Side-chain changes in a minibinder for a GntR family regulator

The target is a GntR family transcriptional regulator from the Terrabacteria group.

Target sequence: MQINFEDERPIFVQIADGIEDAILTGAFEESGQIPSITELSVSYKINPATALKGISILVDEGIIFKKRGVGMFVAPGAVSKLRDKRKELFFDHYIKKLIEEAKKLGITNEEILGMVERGYQE

Starting binder sequence: SEAERAARAFYLAGVIFVNGSADDLMAIAREADNGREIAQQVENIREGYEKGDAMKIRRALRRLDELLEEIIQ

Co-folded model of the target and the binder:
């Protein structure tokens, strides 16, 4: 998990996204315990208040839940929820940017389709 | 193992006081309803680290994380 300080998004959003990535890749398993707030703060080299805010987003979304006196855990079904969320945002976050750049470079529809097909094969 | 847990406790405590996280935690303590308890656990971690007391560090870290989680609502 890495934070890109050159990323212009708020740090707490980047932290939430990093935890989501760890869940999607299986580094944090569903129903499994995630690192504590102090461990996340140390690992990401960030203010604990920012780590709290990033975690709070995921708790509000039902991706993570607290077990009182034990810690924080990945909710059952979190992977499916995150995949659906990421798919809904995929066009706005990746396709729009891809098309904007393709138009600047004069890449045609046919050319971009070929590039995408090659990408799936590699 | 107990040895691995002790080593991790010392690692976390050391990083907290080297990288400035202790100052950040005290800033949270000044603003939080449970701030006195947070401040106490930061001091307990410091004392445990200075005395080489891994169990004191582990108990304080566990309690500190509980206190921070209470802020999440």
């Amino acid at each position: 998990m890495q934070i890109n300080f050159e990323d212009e998004r708020p740090i707490f959003v980047q932290i939430a996204d990093g935890i989501e990535d760890a869940i999607l890749t299986g580094a944090f398993e569903e129903s499994g315990q995630i690192p504590s707030i102090t461990e996340l703060s140390v690992s990401y080299k960030i203010n604990p208040a920012t780590a709290l805010k990033g975690i709070s987003i995921l708790v509000d979304e039902g991706i993570i839940f607290k077990k009182r006196g034990v810690g924080m855990f990945v909710a059952p079904g979190a992977v499916s929820k995150l995949r659906d969320k990421r798919k809904e945002l995929f066009f706005d976050h990746y396709i729009k940017k891809l098309i904007e750049e393709a138009k600047k470079l004069g890449i045609t529809n046919e050319e971009i389709l070929g590039m995408v097909e090659r990408g799936y094969q590699e | 193992s107990e040895a691995e847990r002790a080593a991790r406790a010392f690692y976390l405590a050391g990083v907290i006081f080297v990288n400035g996280s202790a100052d950040d935690l005290m800033a949270i303590a000044r603003e939080a309803d449970n701030g006195r308890e947070i401040a106490q656990q930061v001091e307990n971690i410091r004392e445990g680290y200075e005395k080489g007391d891994a169990m004191k560090i582990r108990r304080a870290l566990r309690r500190l994380d509980e206190l921070l989680e209470e802020i999440i609502q």

All structures and outcomes described here are computed predictions, and binding has not been measured.

The first trial, Glu69→Trp, leaves predicted binding about the same. The binder's Glu69 lies against target Met72 and forms a backbone hydrogen bond with target Lys66. Tryptophan gives up that bond but covers the target's Ile55, Val59, Lys66 and Met72, while the binder shifts and its Glu66 forms a salt bridge with Lys66. Gains and losses may cancel, and the starting design remains the baseline.

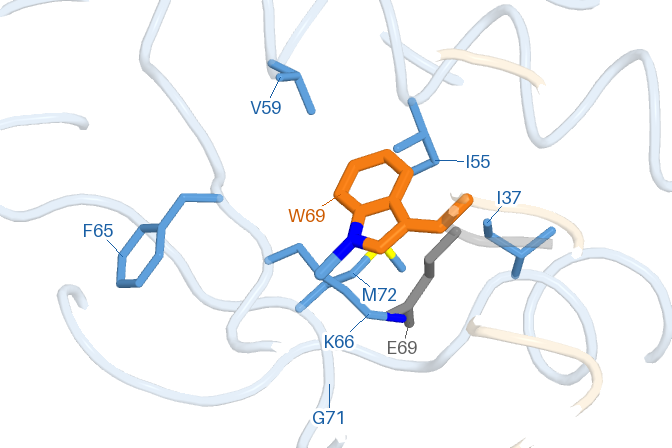
Glu69→Trp, with the old side chain in gray, the new one in orange, and target residues including Ile55, Val59, Lys66 and Met72 in blue. The close-ups each come from a single predicted structure, whose polar contacts are dashed; the description keeps to bonds found in a majority of the models.

Ile72→Tyr also has little effect on expected affinity and is not kept. Isoleucine contacts target Leu52, Ile55 and Val59, with a backbone hydrogen bond to Lys66, whereas tyrosine meets Ala49 and Leu52. The binder moves, and new contacts, including a salt bridge from its Asp24 to target Lys45, may offset those lost.

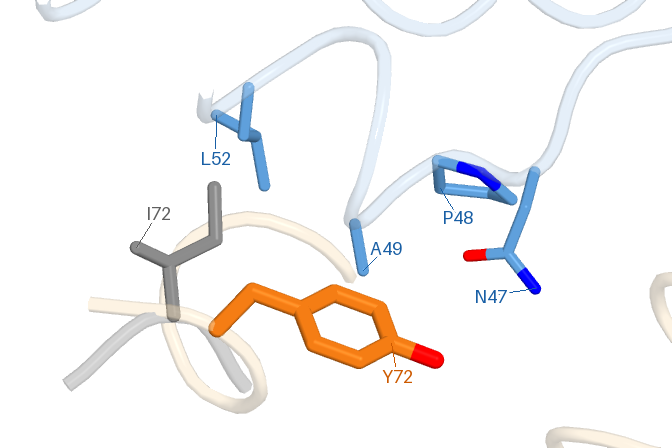
Ile72→Tyr near target Ala49 and Leu52, with the old binder overlaid on the new pose.

Ile71→Leu is predicted to improve binding and enters the baseline. Both side chains, in the binder's fourth helix, only graze target Leu52, so the contacts do not explain the gain. Leucine's greater preference for helices may contribute.

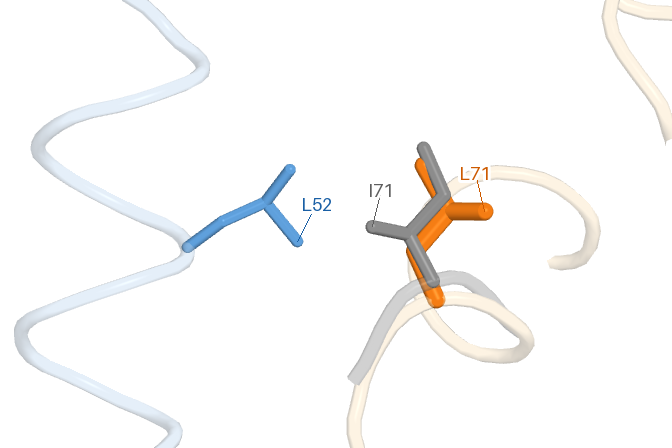
Ile71→Leu beside target Leu52.

With Asp24→Leu, in the second helix, the modelled interaction gets weaker, and the change is dropped. Aspartate rests against target Asn47 and Pro48, while leucine retains only Asn47. A short polar group may be the better neighbor for that asparagine's amide.

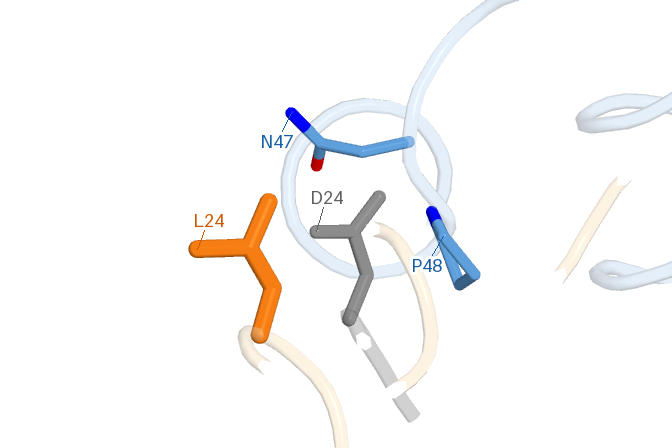
Asp24→Leu with target Asn47 and Pro48.

Leu25→Lys is expected to reduce affinity, so leucine stays. Its contact with target Pro48 gives way to a glancing approach to Asn47, and binder Glu69 loses touch with target Met72. The nonpolar proline ring probably suits a hydrocarbon partner better than a charged one.

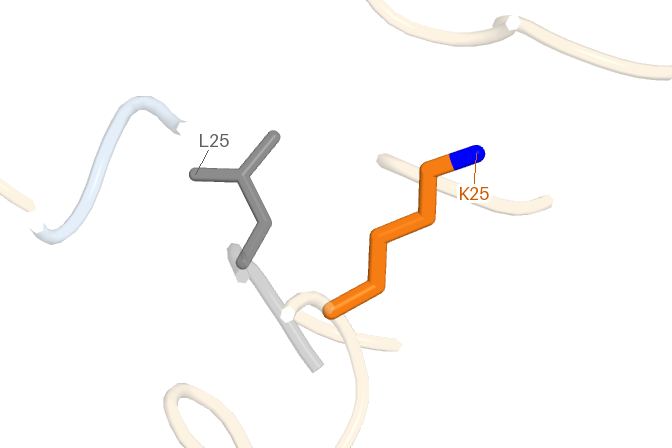
Leu25→Lys, with the old binder superimposed on the new pose.

Asp65→Tyr is predicted to impair binding severely and is rejected. From the fourth helix, aspartate hydrogen-bonds to target Ser36 and Thr38 and to the backbone of Ile37 and Thr38. These residues lie at the start of a helix, where exposed backbone amides commonly welcome a carboxylate. A bulky, neutral ring presumably cannot fill that role, and the variant cannot be placed reliably on the target.

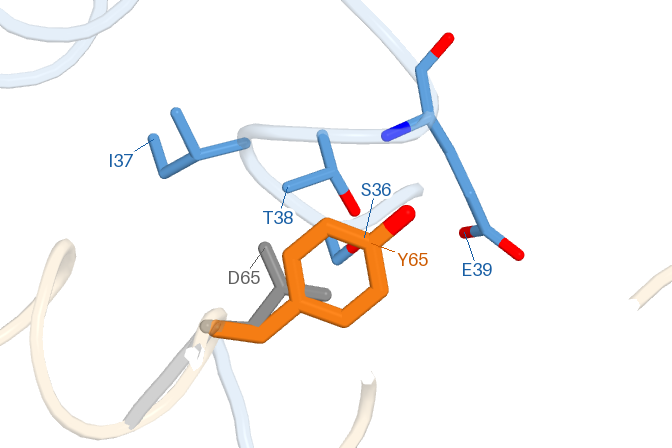
Asp65→Tyr overlaid on the earlier pose, beside target Ser36, Ile37, Thr38 and Glu39.

Glu69→Ser makes no appreciable difference to predicted binding, and the baseline stands. Serine loses glutamate's contacts with target Gly71 and Met72 but preserves the backbone hydrogen bond to Lys66. Together with the tryptophan result, this suggests that the position tolerates very different side chains.

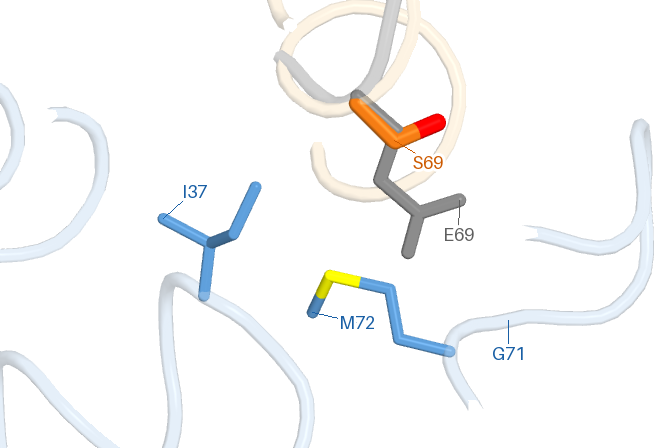
Glu69→Ser with target Ile37, Gly71 and Met72.

The modelled interaction holds steady with Leu12→Lys, a first-helix change that is not carried forward. Leucine touches target Val42, whereas lysine finds no lasting partner, and binder Val15 also leaves Val42. Compensation may come from binder Phe17 and Leu61, which now reach target Thr38, with Phe17 meeting Pro48 as well.

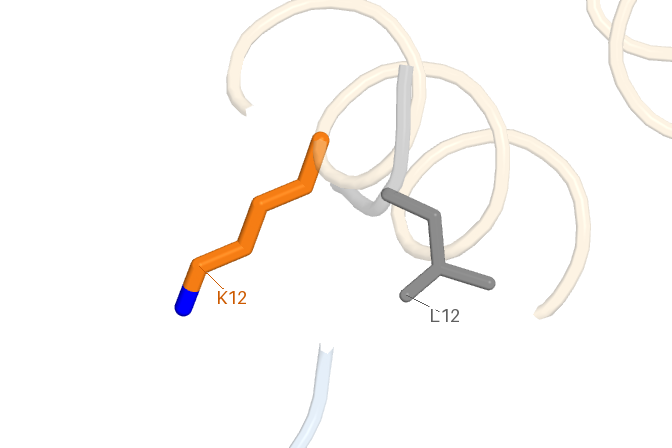
Leu12→Lys, with the old binder aligned to the new pose.

Asp65→Val + Gln73→Trp is expected to reduce affinity sharply, and neither change is retained. Valine has no side-chain group to continue aspartate's hydrogen bonds, while the binder's terminal Gln73 only skims target Val59 and Asp60 to begin with. The variant's placement is uncertain. Losing aspartate is the likelier cause, although the trial does not separate the two.

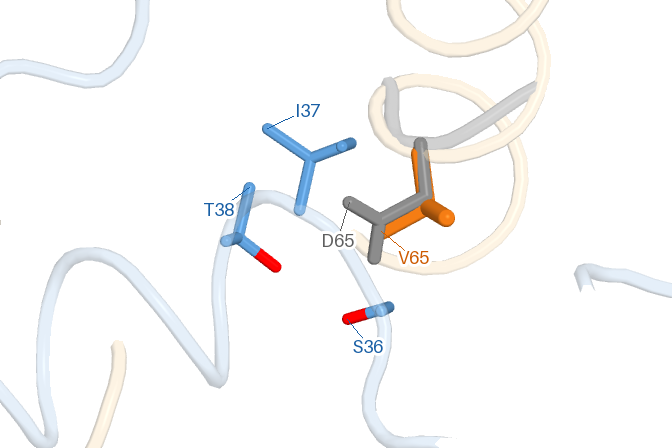
Asp65→Val superimposed on the earlier pose, with target Ser36, Ile37 and Thr38.

After Leu68→Ala, the modelled interaction gets much weaker, and the baseline keeps leucine. This fourth-helix residue nestles against target Ile37 and Leu52. Alanine's methyl group is probably too small to span these hydrophobic side chains, and no dependable binding arrangement emerges.

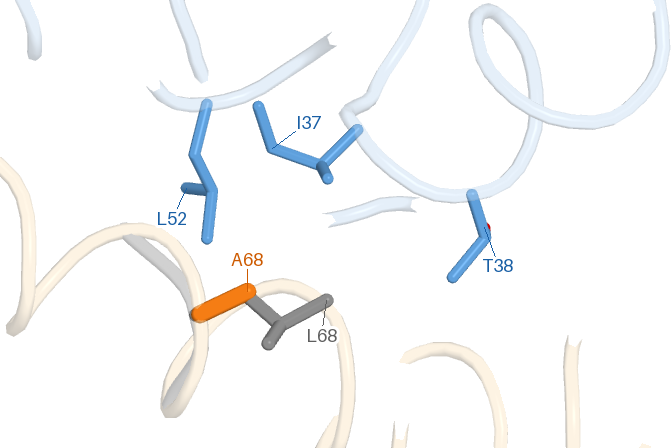
Leu68→Ala with target Ile37, Thr38 and Leu52.

Arg62→Tyr + Leu68→Trp leaves expected affinity essentially level and is set aside. Arginine has no consistent partner, but tyrosine contacts target Gly69 and Val70 and hydrogen-bonds to the Gly69 backbone. Tryptophan keeps target Ile37, trades Leu52 for Pro48 and hydrogen-bonds to Thr38. The binder shifts, gaining some contacts and losing others, including that of its Leu25 with Pro48. A larger residue thus seems acceptable at position 68, at least alongside Tyr62.

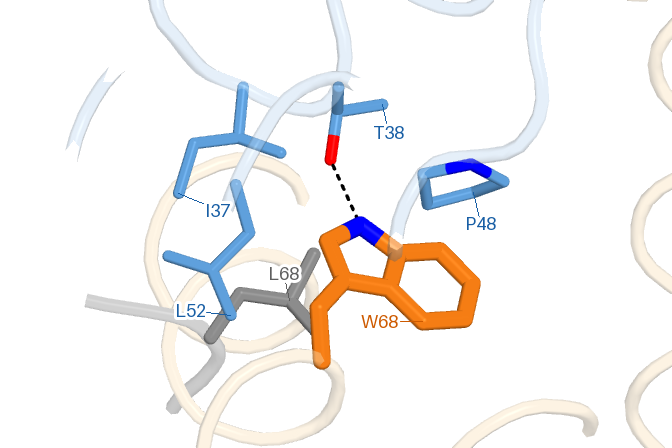
Leu68→Trp with target Ile37, Thr38, Pro48 and Leu52.

Leu12→Ala + Glu66→Gly is expected to enhance affinity, and both changes join the baseline. Alanine only brushes target Val42, where leucine makes fuller contact, and glycine loses glutamate's contact with target Gly69. Binder Leu61 gains target Thr38, while binder Val15 leaves Val42. These contacts offer no clear explanation, and neither change can be credited alone.

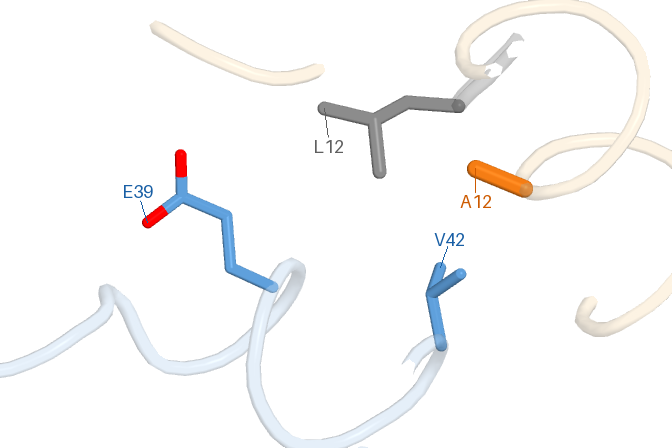
Leu12→Ala with target Glu39 and Val42.

Asp65→Glu is predicted to impair binding greatly and is discarded. The charge is conserved, yet the binder no longer has a well-defined position. The extra methylene probably carries the carboxylate beyond the spot where it can bond to target Ser36, Ile37 and Thr38, implying that reach matters here along with chemistry.

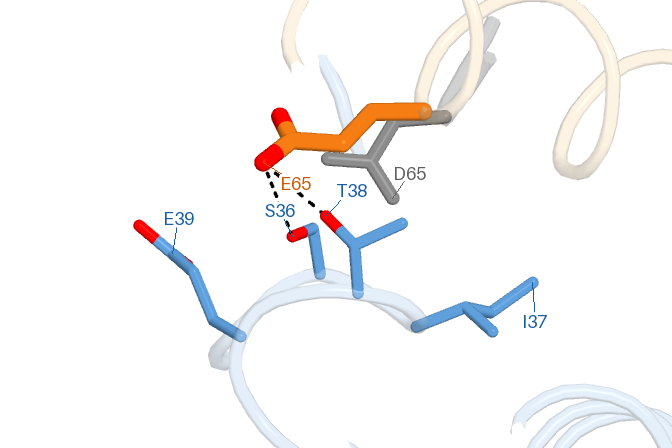
Asp65→Glu with target Ser36, Ile37, Thr38 and Glu39.

With Val15→Thr, predicted binding is about unchanged, and valine stays. In this baseline it sits at the margin of target Ser41, and the similarly shaped but polar threonine makes no persistent contact. There is apparently little to lose.

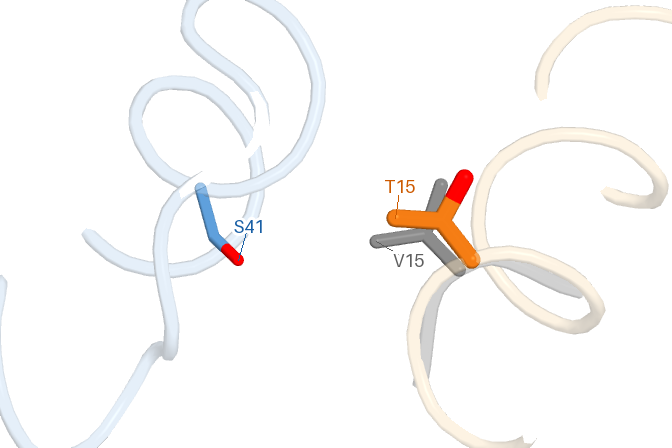
Val15→Thr beside target Ser41.

The modelled interaction gets weaker with Ala12→Leu + Ile28→Val, so the pair is not adopted. Leucine regains target Val42, but the shorter valine in the second helix scarcely reaches target Ala49, against which isoleucine rests. Binder Asp65 also loses its hydrogen bond to the backbone of target Ile37. Either change, or both, could be responsible.

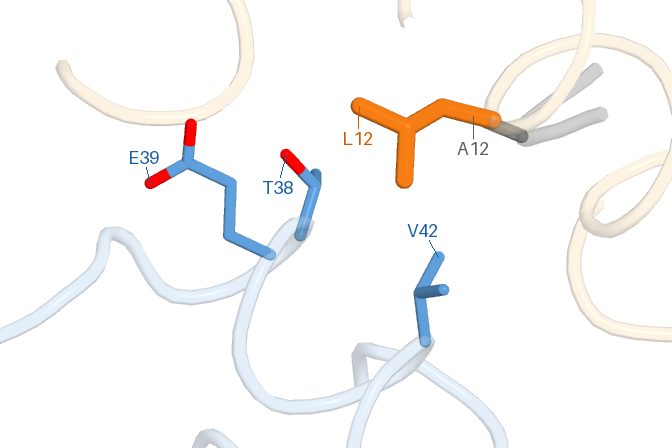
Ala12→Leu with target Thr38, Glu39 and Val42.

Ser21→Leu is predicted to improve binding substantially and becomes part of the baseline. Serine, in the second helix, touches target Pro48, whereas leucine lies against Ser41 and Val42. The binder's Ala12, Val15 and Ile16 also close onto Val42. Leucine appears to complete a hydrophobic cluster in which the first and second helices share this target valine.

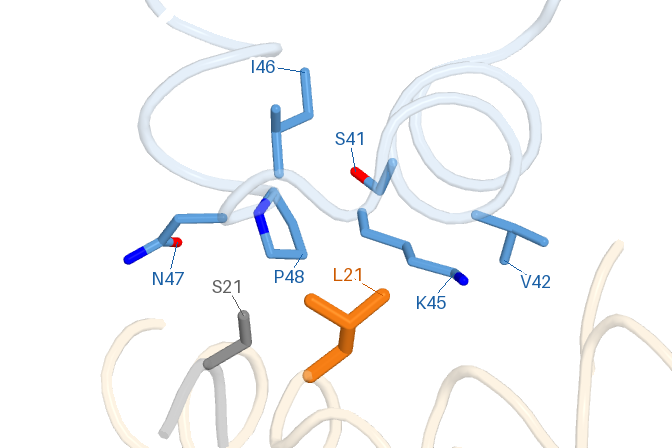
Ser21→Leu among target residues including Ser41, Val42 and Pro48.

Ile16→Lys is expected to reduce affinity markedly and is not kept. Isoleucine, in the first helix, presses against target Val42, but lysine has no stable target contact. Binder Tyr11, Ala12 and Val15 lose Val42 too, suggesting that a charge here disrupts the surrounding cluster.

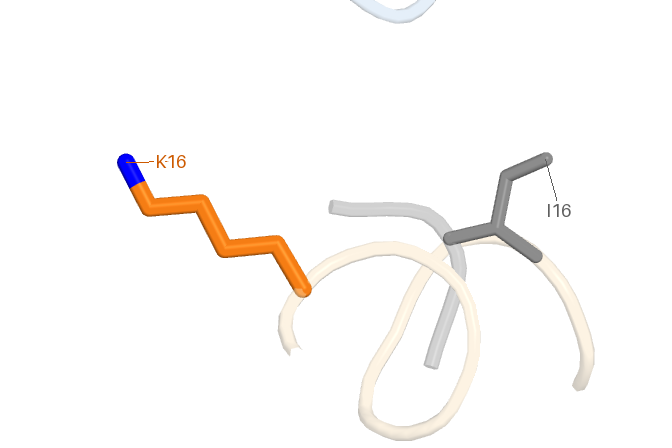
Ile16→Lys, with the old binder overlaid on the new pose.

The best design overall carries Leu12→Ala + Ser21→Leu + Glu66→Gly + Ile71→Leu. It is predicted to bind far better than the starting design, and its interface is modelled with confidence.

Final binder sequence: SEAERAARAFYAAGVIFVNGLADDLMAIAREADNGREIAQQVENIREGYEKGDAMKIRRALRRLDGLLEELIQ

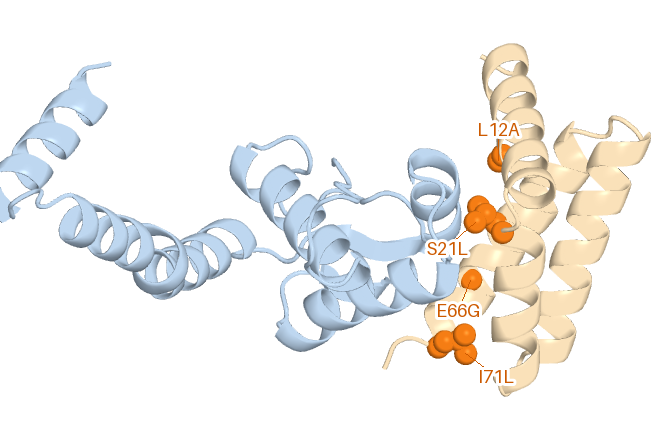
The final complex, with the target in pale blue, the binder in pale orange, and side chains that differ from the start as orange spheres.

For this target, the predictions favor a precise polar anchor supported by hydrophobic contacts. The anchor is binder Asp65, bonded to target Ser36, Ile37 and Thr38, and even glutamate is a poor substitute. Nearby, binder position 68 needs a sizeable nonpolar side chain, with leucine covering target Ile37 and Leu52. Around target Val42, the predictions favor binder Leu21 and Ile16. Along target Asn47, Pro48 and Ala49, they favor keeping binder Asp24, Leu25 and, less certainly, Ile28.

Elsewhere on the binder, leucine is preferred at 71, while Ala12 and Gly66 are supported only as a pair. Positions 15, 69 and 72 tolerate the replacements tried, without predicted gain. The changes to avoid are replacing Asp65, shrinking Leu68 to alanine, putting leucine at 24, and placing lysine at the nonpolar contacts made by 16 and 25.